Edits to an antibody Fv against a Clostridium DUF1450 protein

The target is a DUF1450 domain-containing protein from Clostridium: MSKKVSFCMCNEGYEKLMEKVKEIHGDFVITENKCIGVCNLCGYKYIARVDGKLIESEDIEEAYNLIEASIRA

The starting Fv, numbered sequentially along each chain: VH: EVQLVQSGAEVKKPGASVKVSCKASGYSFTTYFMHWVRQAPGQGLEWIGGILPGNGKTYYRRKFQGRVTMTADTSTSTVYMELSSLRSEDTAVYYCARDVFDVELDSSAMGYWGQGTLVTVSS VL: DVQVTQSPSSLSASVGDRVTITCRSSQSITRQSGSSTLSWYLHKPGKAPQLLIYDTSTRASGVPDRFSGSGSGTDFTLTISSLQPEDFATYYCLQEYYDTDTFGQGTKVEIK

Predicted starting complex, target first:
């Protein structure tokens, strides 16, 4: 089933996360946003939402793994 | 209840600067983007830019880059917009507006607005 | 910056009329997802703007169902199905393409 993945443009490195998700899950709704409702985290953690569920991590590799885990759930 | 309360009207001469404040209450101040929008007499709404209060990152419309500075003070939950090198065409009502993000639609809008601050620039 | 043009610039209407306002962007504002971050605002003299519609067609909380929005790509429409006395105001569309926002120039709706 197609999922929605939202990235915050204030996240350094979000473009790499976004492109990996697009490449593997070409049917997903993927958006870039100034804010995804937790902009207090944008300078400190990698953040994204998968069908509205917040993903956050201080480590970019872990962030990607959490996004993929949330996609499979 | 979300409230945005702006500072009072200002009268300035050309070449001066003005700093307008927007005090927020009723929500987590650092969580949401804050916009600044103005309306000159007889004109439409014009987006100036905005700020992420949690980390201070700003986005300015190109027309205002070099003249506008936006800051946030988390201890007072207040956002500021300073416009320098004022000209008569900067006479306007200046609004702050808080972003809303609809998680279901993955979409944003300007959901809450301050009362406006009239800035008059005259010689 | 994306340019956004509204039409008409002004109109006169009577209570009960159907009113249609259009908004055209200089380039598509439809994201890869197919959604368009376009919103509509109502503005009365002496008051702050009020959000009416966002994401093209979703009414904000408390907005009467006589207000509706539609469109995609570059062309968007706000419709007021039966104009009420409180609807006399200036209406603005807004595009929120990711790091710049652009308002239309406004449409003033006046009582006939």
């Amino acid at each position: 089933m197609s999922k929605k993945v939202s990235f915050c443009m204030c996240n350094e490195g979000y473009e790499k996360l976004m492109e990996k998700v697009k490449e593997i899950h070409g049917d997903f709704v993927i958006t870039e946003n100034k804010c995804i409702g937790v902009c207090n985290l944008c300078g400190y953690k990698y953040i994204a939402r998968v069908d509205g569920k917040l993903i956050e991590s201080e480590d970019i590799e872990e962030a990607y793994n959490l996004i993929e885990a949330s996609i499979r759930a | 209840e979300v409230q945005l309360v702006q500072s009072g009207a200002e009268v300035k001469k050309p070449g001066a600067s003005v700093k307008v404040s927007c005090k927020a209450s009723g929500y987590s101040f650092t969580t949401y983007f804050m916009h600044w929008v103005r309306q000159a007499p007889g004109q439409g709404l014009e987006w100036i830019g905005g700020i992420l209060p949690g980390n201070g990152k700003t986005y300015y419309r190109r027309k205002f880059q070099g003249r506008v500075t936006m800051t946030a003070d988390t201890s007072t939950s207040t956002v500021y917009m300073e416009l320098s090198s004022l000209r008569s065409e900067d006479t306007a009502v200046y609004y702050c507006a808080r972003d809303v993000f609809d998680v279901e639609l993955d979409s944003s809008a300007m959901g809450y607005w301050g009362q406006g601050t009239l800035v008059t620039v005259s010689s | 910056d994306v340019q956004v043009t509204q039409s008409p610039s002004s109109l006169s209407a009577s209570v009960g009329d159907r009113v249609t306002i259009t908004c055209r962007s200089s380039q598509s504002i439809t994201r890869q997802s197919g959604s368009s971050t376009l919103s509509w605002y109502l503005h009365k003299p002496g008051k702050a703007p009020q959000l009416l519609i966002y994401d093209t067609s979703t009414r904000a909380s408390g907005v009467p169902d006589r207000f509706s929005g539609s469109g995609s790509g570059t062309d968007f429409t706000l419709t007021i199905s039966s104009l009420q006395p409180e609807d006399f105001a200036t209406y603005y569309c807004l595009q929120e393409y990711y790091d710049t926002d652009t308002f239309g120039q406004g449409t003033k709706v006046e009582i006939k």

Every structure and binding outcome here comes from computation, and none has been measured.

1. The first mutant pairs VH p.Asp106Tyr with VL p.Gln32Tyr. Predicted verdict: a loss. These edits put aromatic rings in CDR-H3 and CDR-L1, but neither the start nor the mutant can be placed reliably on the target, so contacts offer no explanation. The start remains the template, meaning the best design so far.

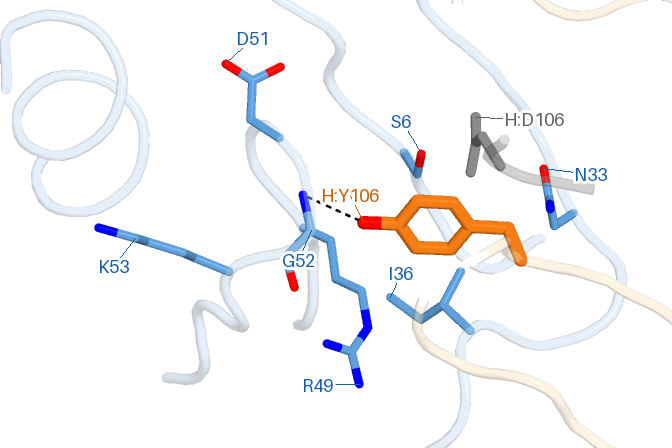
VH p.Asp106Tyr near target Ser6, Arg49 and Asp51, with the old side chain gray, the new one orange and target residues blue. The close-ups each come from a single predicted structure, whose polar contacts are dashed; the text goes by what most predictions agree on, which may be fewer bonds.

2. With VL p.Tyr98Gly, the binder is predicted to hold the target far more firmly. A well-defined complex appears, in which the backbone of this CDR-L3 glycine hydrogen-bonds to target Lys34. Removing the ring may make room for the lysine or let the loop bend toward it. This mutant becomes the template.

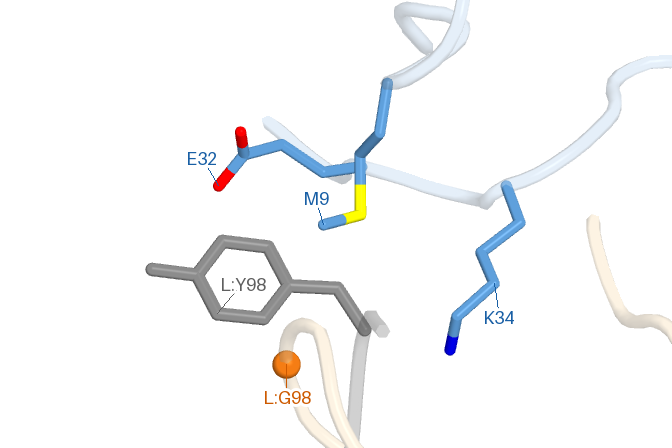
VL p.Tyr98Gly with target Met9, Glu32 and Lys34.

3. The VH p.Asp106Gln mutant is expected to bind much less tightly than the template. Aspartate rests against target Lys4 and hydrogen-bonds to Ser6, Thr31 and Asn33. Glutamine keeps the bond to target Ser6 and reaches the backbones of Lys4, Asp51 and Gly52. Meanwhile, CDR-H1 gains contact with target Gly37 but loses Cys10, Val38 and Asn40, which may outweigh the local gains. The edit is set aside.

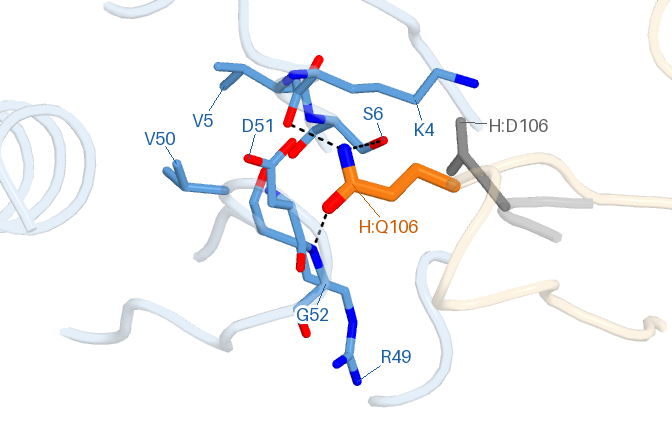
VH p.Asp106Gln with target Lys4, Ser6, Asp51 and Gly52.

4. According to the prediction, VH p.Asn55Asp with VL p.Gln32Ser makes the binder far worse at holding the target. In the template, VH Asn55 and VL Gln32 hydrogen-bond to the target backbone at Cys10 and Ile30, respectively. The mutant has no dependable placement. Aspartate lacks the amide's hydrogen-bond donor and serine has less reach, so either could be responsible. Neither is kept.

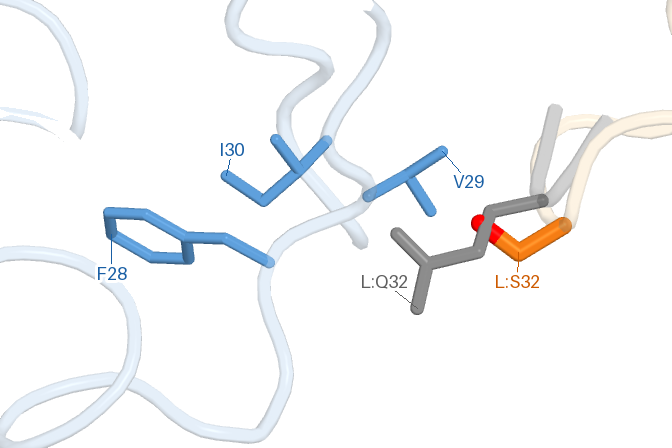
VL p.Gln32Ser, laid onto the earlier design's pose, with target Phe28, Val29 and Ile30.

5. Next comes VH p.Asp106Gln with VL p.Gly34Ile. Predicted verdict: a gain, and a new template. Glutamine again reaches the backbones of target Lys4, Asp51 and Gly52, now adding Arg49, while the backbone of VH Leu105 bonds to target Lys4. VL Ile34 only grazes target Ile30, where glycine had no stable contact. The isoleucine is all that separates this mutant from mutant 3, yet so faint a contact hardly explains the reversal. It may act by restricting the shape of CDR-L1.

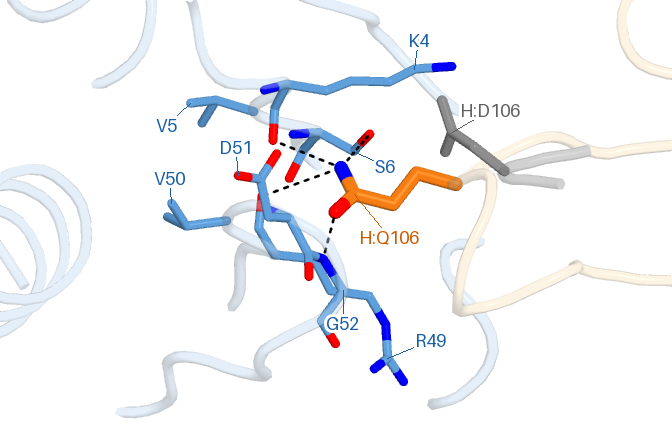
VH p.Asp106Gln with target Lys4, Ser6, Arg49, Asp51 and Gly52.

6. With VH p.Asp99Trp, the modelled hold is far weaker. Aspartate just brushes target Cys35, whereas tryptophan presses against Cys35, Ile36 and Gly37. The added contact does not help, perhaps because the large ring fits awkwardly between CDR-H3 and this target loop. The template stands.

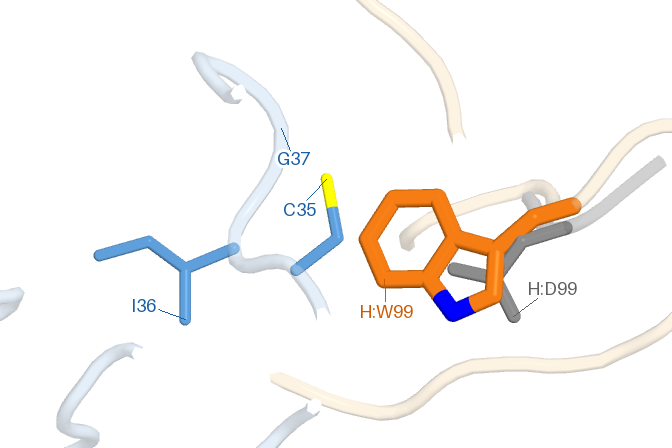
VH p.Asp99Trp with target Cys35, Ile36 and Gly37.

7. The mutant carrying VL p.Ser33Gly and VL p.Ser35Asp is predicted to bind about as tightly as the template. Both serines skim the target around Ile30. The glycine remains marginal, while the aspartate lies against target Val29 and pairs its backbone with that of Ile30. These closer contacts bring no net benefit, and the serines stay.

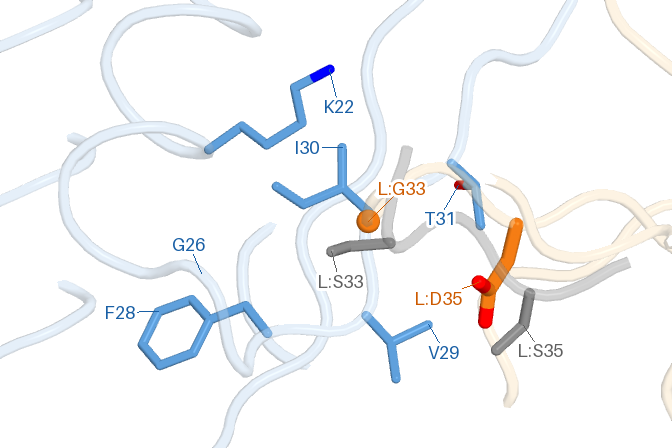
VL p.Ser33Gly and p.Ser35Asp with target Lys22, Val29 and Ile30.

8. By the prediction, VH p.Phe33Leu makes the binder better at holding the target. Either side chain at this CDR-H1 position sits against target Lys34, but with leucine, VL Glu96 gains a salt bridge to that lysine. The smaller residue may let the charges settle closer together. The edit is carried forward.

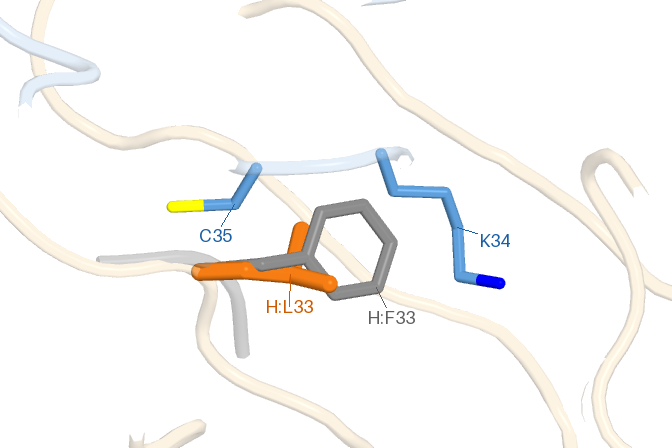
VH p.Phe33Leu with target Lys34 and Cys35.

9. This mutant combines VL p.Ser33Trp, VL p.Ile34Arg and VL p.Asp101Tyr. Predicted verdict: a large loss. In the template, the two CDR-L1 residues contact target Lys22 and Glu32, respectively, and Asp101 in CDR-L3 forms a salt bridge with target Lys34. The mutant no longer docks convincingly. Added bulk and the missing negative charge are both plausible causes, and all three edits are dropped.

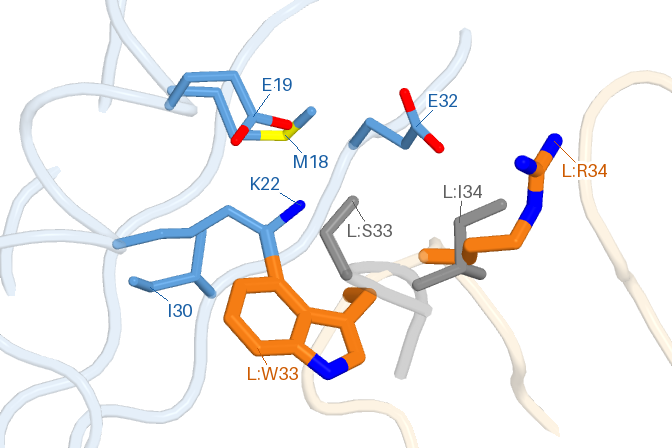
VL p.Ser33Trp and p.Ile34Arg with target Met18, Lys22, Ile30 and Glu32.

10. With VH p.Phe101Gln and VL p.Asp101Tyr, the binder is expected to hold the target far less firmly. The edits remove both a CDR-H3 ring that covers target Ile36, Gly37 and Arg49 and an acid that pairs with target Lys34. No reliable complex emerges, and the two effects cannot be separated here. The template is unchanged.

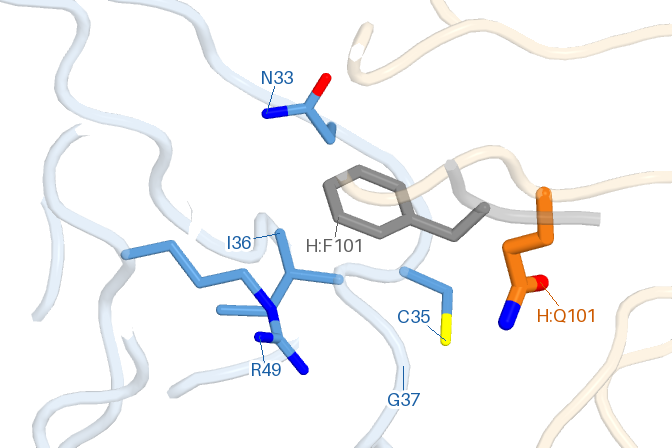
VH p.Phe101Gln with target Ile36, Gly37 and Arg49.

11. The VL p.Asp101Ile mutant is computed to bind less tightly than the template. Isoleucine still touches target Lys34 but cannot form the salt bridge. New contacts to that lysine from VH Trp47 and the VL Asp99 backbone do not compensate, suggesting that charge matters here. Aspartate stays.

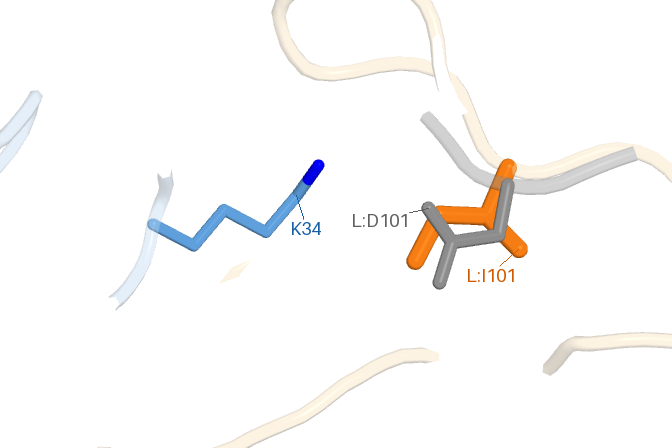
VL p.Asp101Ile with target Lys34.

12. According to the prediction, VH p.Phe101Val leaves the binder worse at holding the target. Valine preserves the contacts with target Ile36 and Gly37 but loses Arg49. An aromatic ring probably suits this spot because it can span both the nonpolar loop residues and the arginine. Phenylalanine is retained.

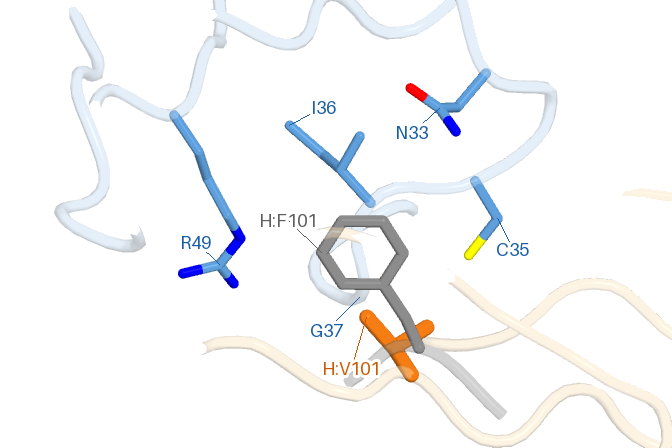
VH p.Phe101Val with target Ile36, Gly37 and Arg49.

13. The next edit is VL p.Arg31Ser. Predicted verdict: neutral. The CDR-L1 arginine forms a salt bridge with target Glu32, while serine makes no lasting contact. That bridge may be worth little, or a new bond from VH Tyr59 to the target Cys10 backbone may offset its loss. The template keeps arginine.

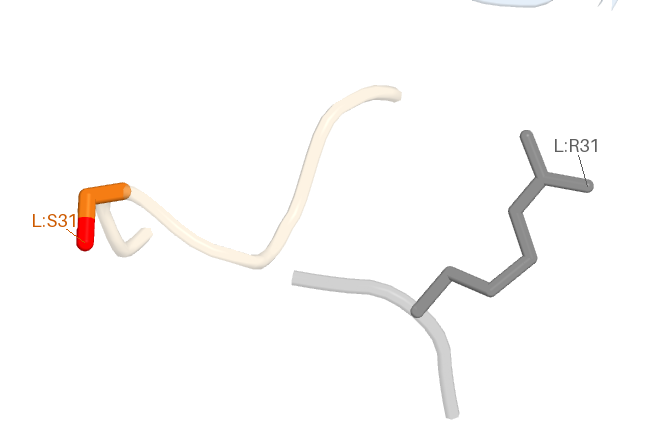
VL p.Arg31Ser, with the old binder laid onto the new pose and no target residue close enough to draw.

14. With VH p.Leu52Ile, VH p.Leu105Arg and VL p.Ser33Met, the modelled hold is about as firm as before. Each position keeps its partners: VH 52 meets target Cys10 and Cys39, VH 105 bonds to target Lys4, and VL 33 lies against target Lys22. VH 105 uses its backbone, which may explain why so different a side chain is tolerated. None of the edits is adopted.

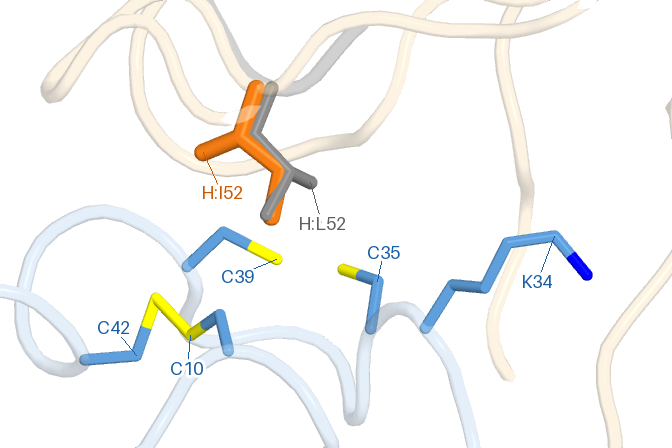
VH p.Leu52Ile with target Cys10, Cys35, Cys39 and Cys42.

15. The VL p.Ser35Leu mutant is expected to bind about as tightly as the template. Leucine trades serine's glancing contacts along target Val29, Ile30 and Thr31 for closer contact with Val29. As in mutant 7, covering this valine seems to add little, and serine remains.

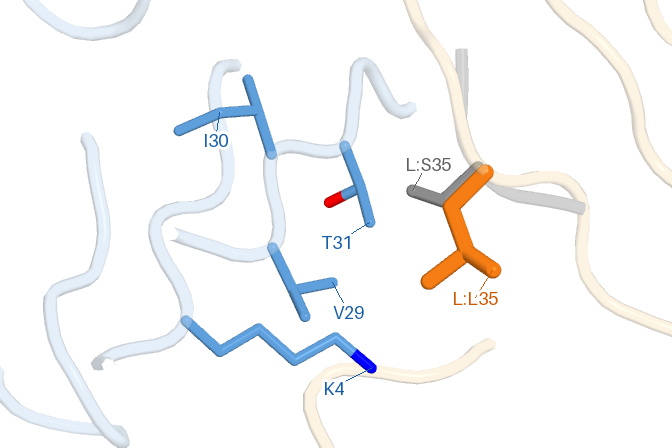
VL p.Ser35Leu with target Val29, Ile30 and Thr31.

16. In the prediction, VH p.Leu33Phe, VH p.Leu52Asn and VH p.Asp99Ile together make the binder better at holding the target. The restored phenylalanine touches target Cys10 and Cys35 as well as Lys34, and isoleucine settles against Cys35, which aspartate only brushed. Asparagine keeps leucine's contacts with target Cys10 and Cys39, while nearby VH Asn55 regains its bond to the Cys10 backbone. This comparison cannot divide the credit, and all three edits enter the template.

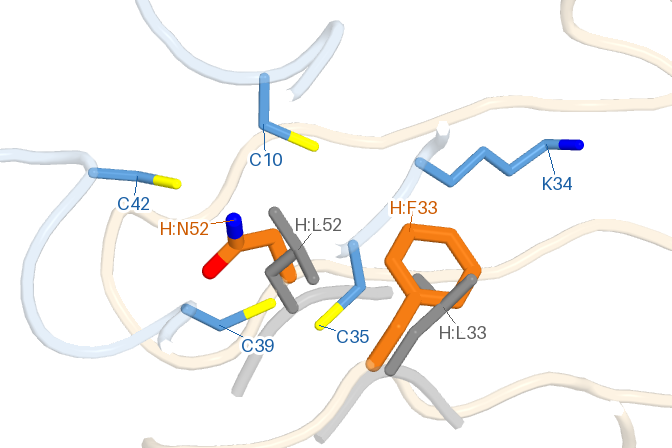
VH p.Leu52Asn and p.Leu33Phe with target Cys10, Lys34, Cys35 and Cys39.

17. VH p.Asn52Leu reverses one of those edits. Predicted verdict: a large loss. Leucine still meets target Cys10 and Cys39, but VH Asn55 and Tyr59 lose their bonds to the target backbone at Cys10 and Met9, and VH Thr30 no longer rests against target Asn40. In this background, the small polar amide appears to help position CDR-H2. Asparagine stays.

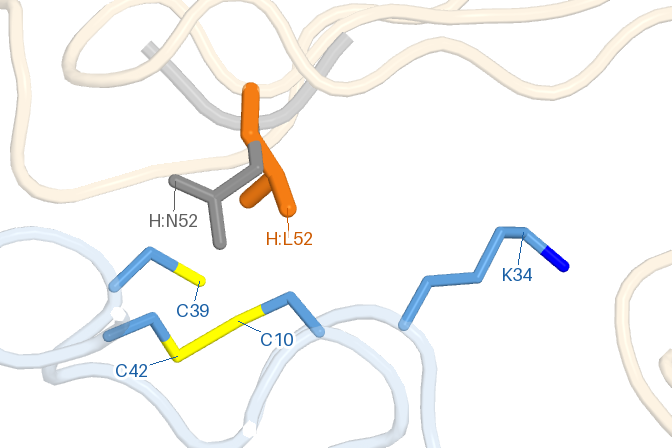
VH p.Asn52Leu with target Cys10, Lys34, Cys39 and Cys42.

The best design overall is mutant 16, which is predicted to bind far better than the start. It carries VH p.Leu52Asn, p.Asp99Ile and p.Asp106Gln, along with VL p.Gly34Ile and p.Tyr98Gly.

Its sequence: VH: EVQLVQSGAEVKKPGASVKVSCKASGYSFTTYFMHWVRQAPGQGLEWIGGINPGNGKTYYRRKFQGRVTMTADTSTSTVYMELSSLRSEDTAVYYCARIVFDVELQSSAMGYWGQGTLVTVSS VL: DVQVTQSPSSLSASVGDRVTITCRSSQSITRQSISSTLSWYLHKPGKAPQLLIYDTSTRASGVPDRFSGSGSGTDFTLTISSLQPEDFATYYCLQEYGDTDTFGQGTKVEIK

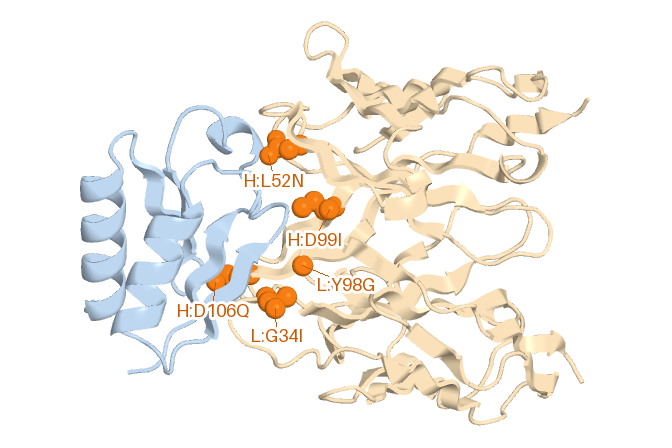
The final complex, with the target pale blue, the binder pale orange and side chains that differ from the start as orange spheres.

The predictions favor a binder that gives target Lys34 room and negative charge. That means glycine at VL 98 and salt bridges from VL Glu96 and Asp101, with VH Phe33, Trp47 and Tyr59 around the lysine. Leucine also serves at VH 33, and is preferred in an earlier background.

At the target's cysteine-rich loops, the favored arrangement has VH Asn52 beside target Cys10 and Cys39, with VH Thr30, Thr31, Asn55 and Tyr59 bonding to the target backbone. VH Ile99 fits against target Cys35, though it is never tested alone. Further along CDR-H3, the predictions favor an aromatic ring at VH 101 to span target Ile36 and Arg49. Glutamine at VH 106 reaches the target backbone at Lys4, Asp51 and Gly52, but comes out ahead only alongside VL Ile34.

The choices to avoid are tyrosine at VL 98, tryptophan at VH 99, leucine at VH 52 in the final background, and removing either the VL Asp101 charge or the VH Phe101 ring. VL 31, 33 and 35 tolerate several substitutions, but none of those tried improves predicted binding.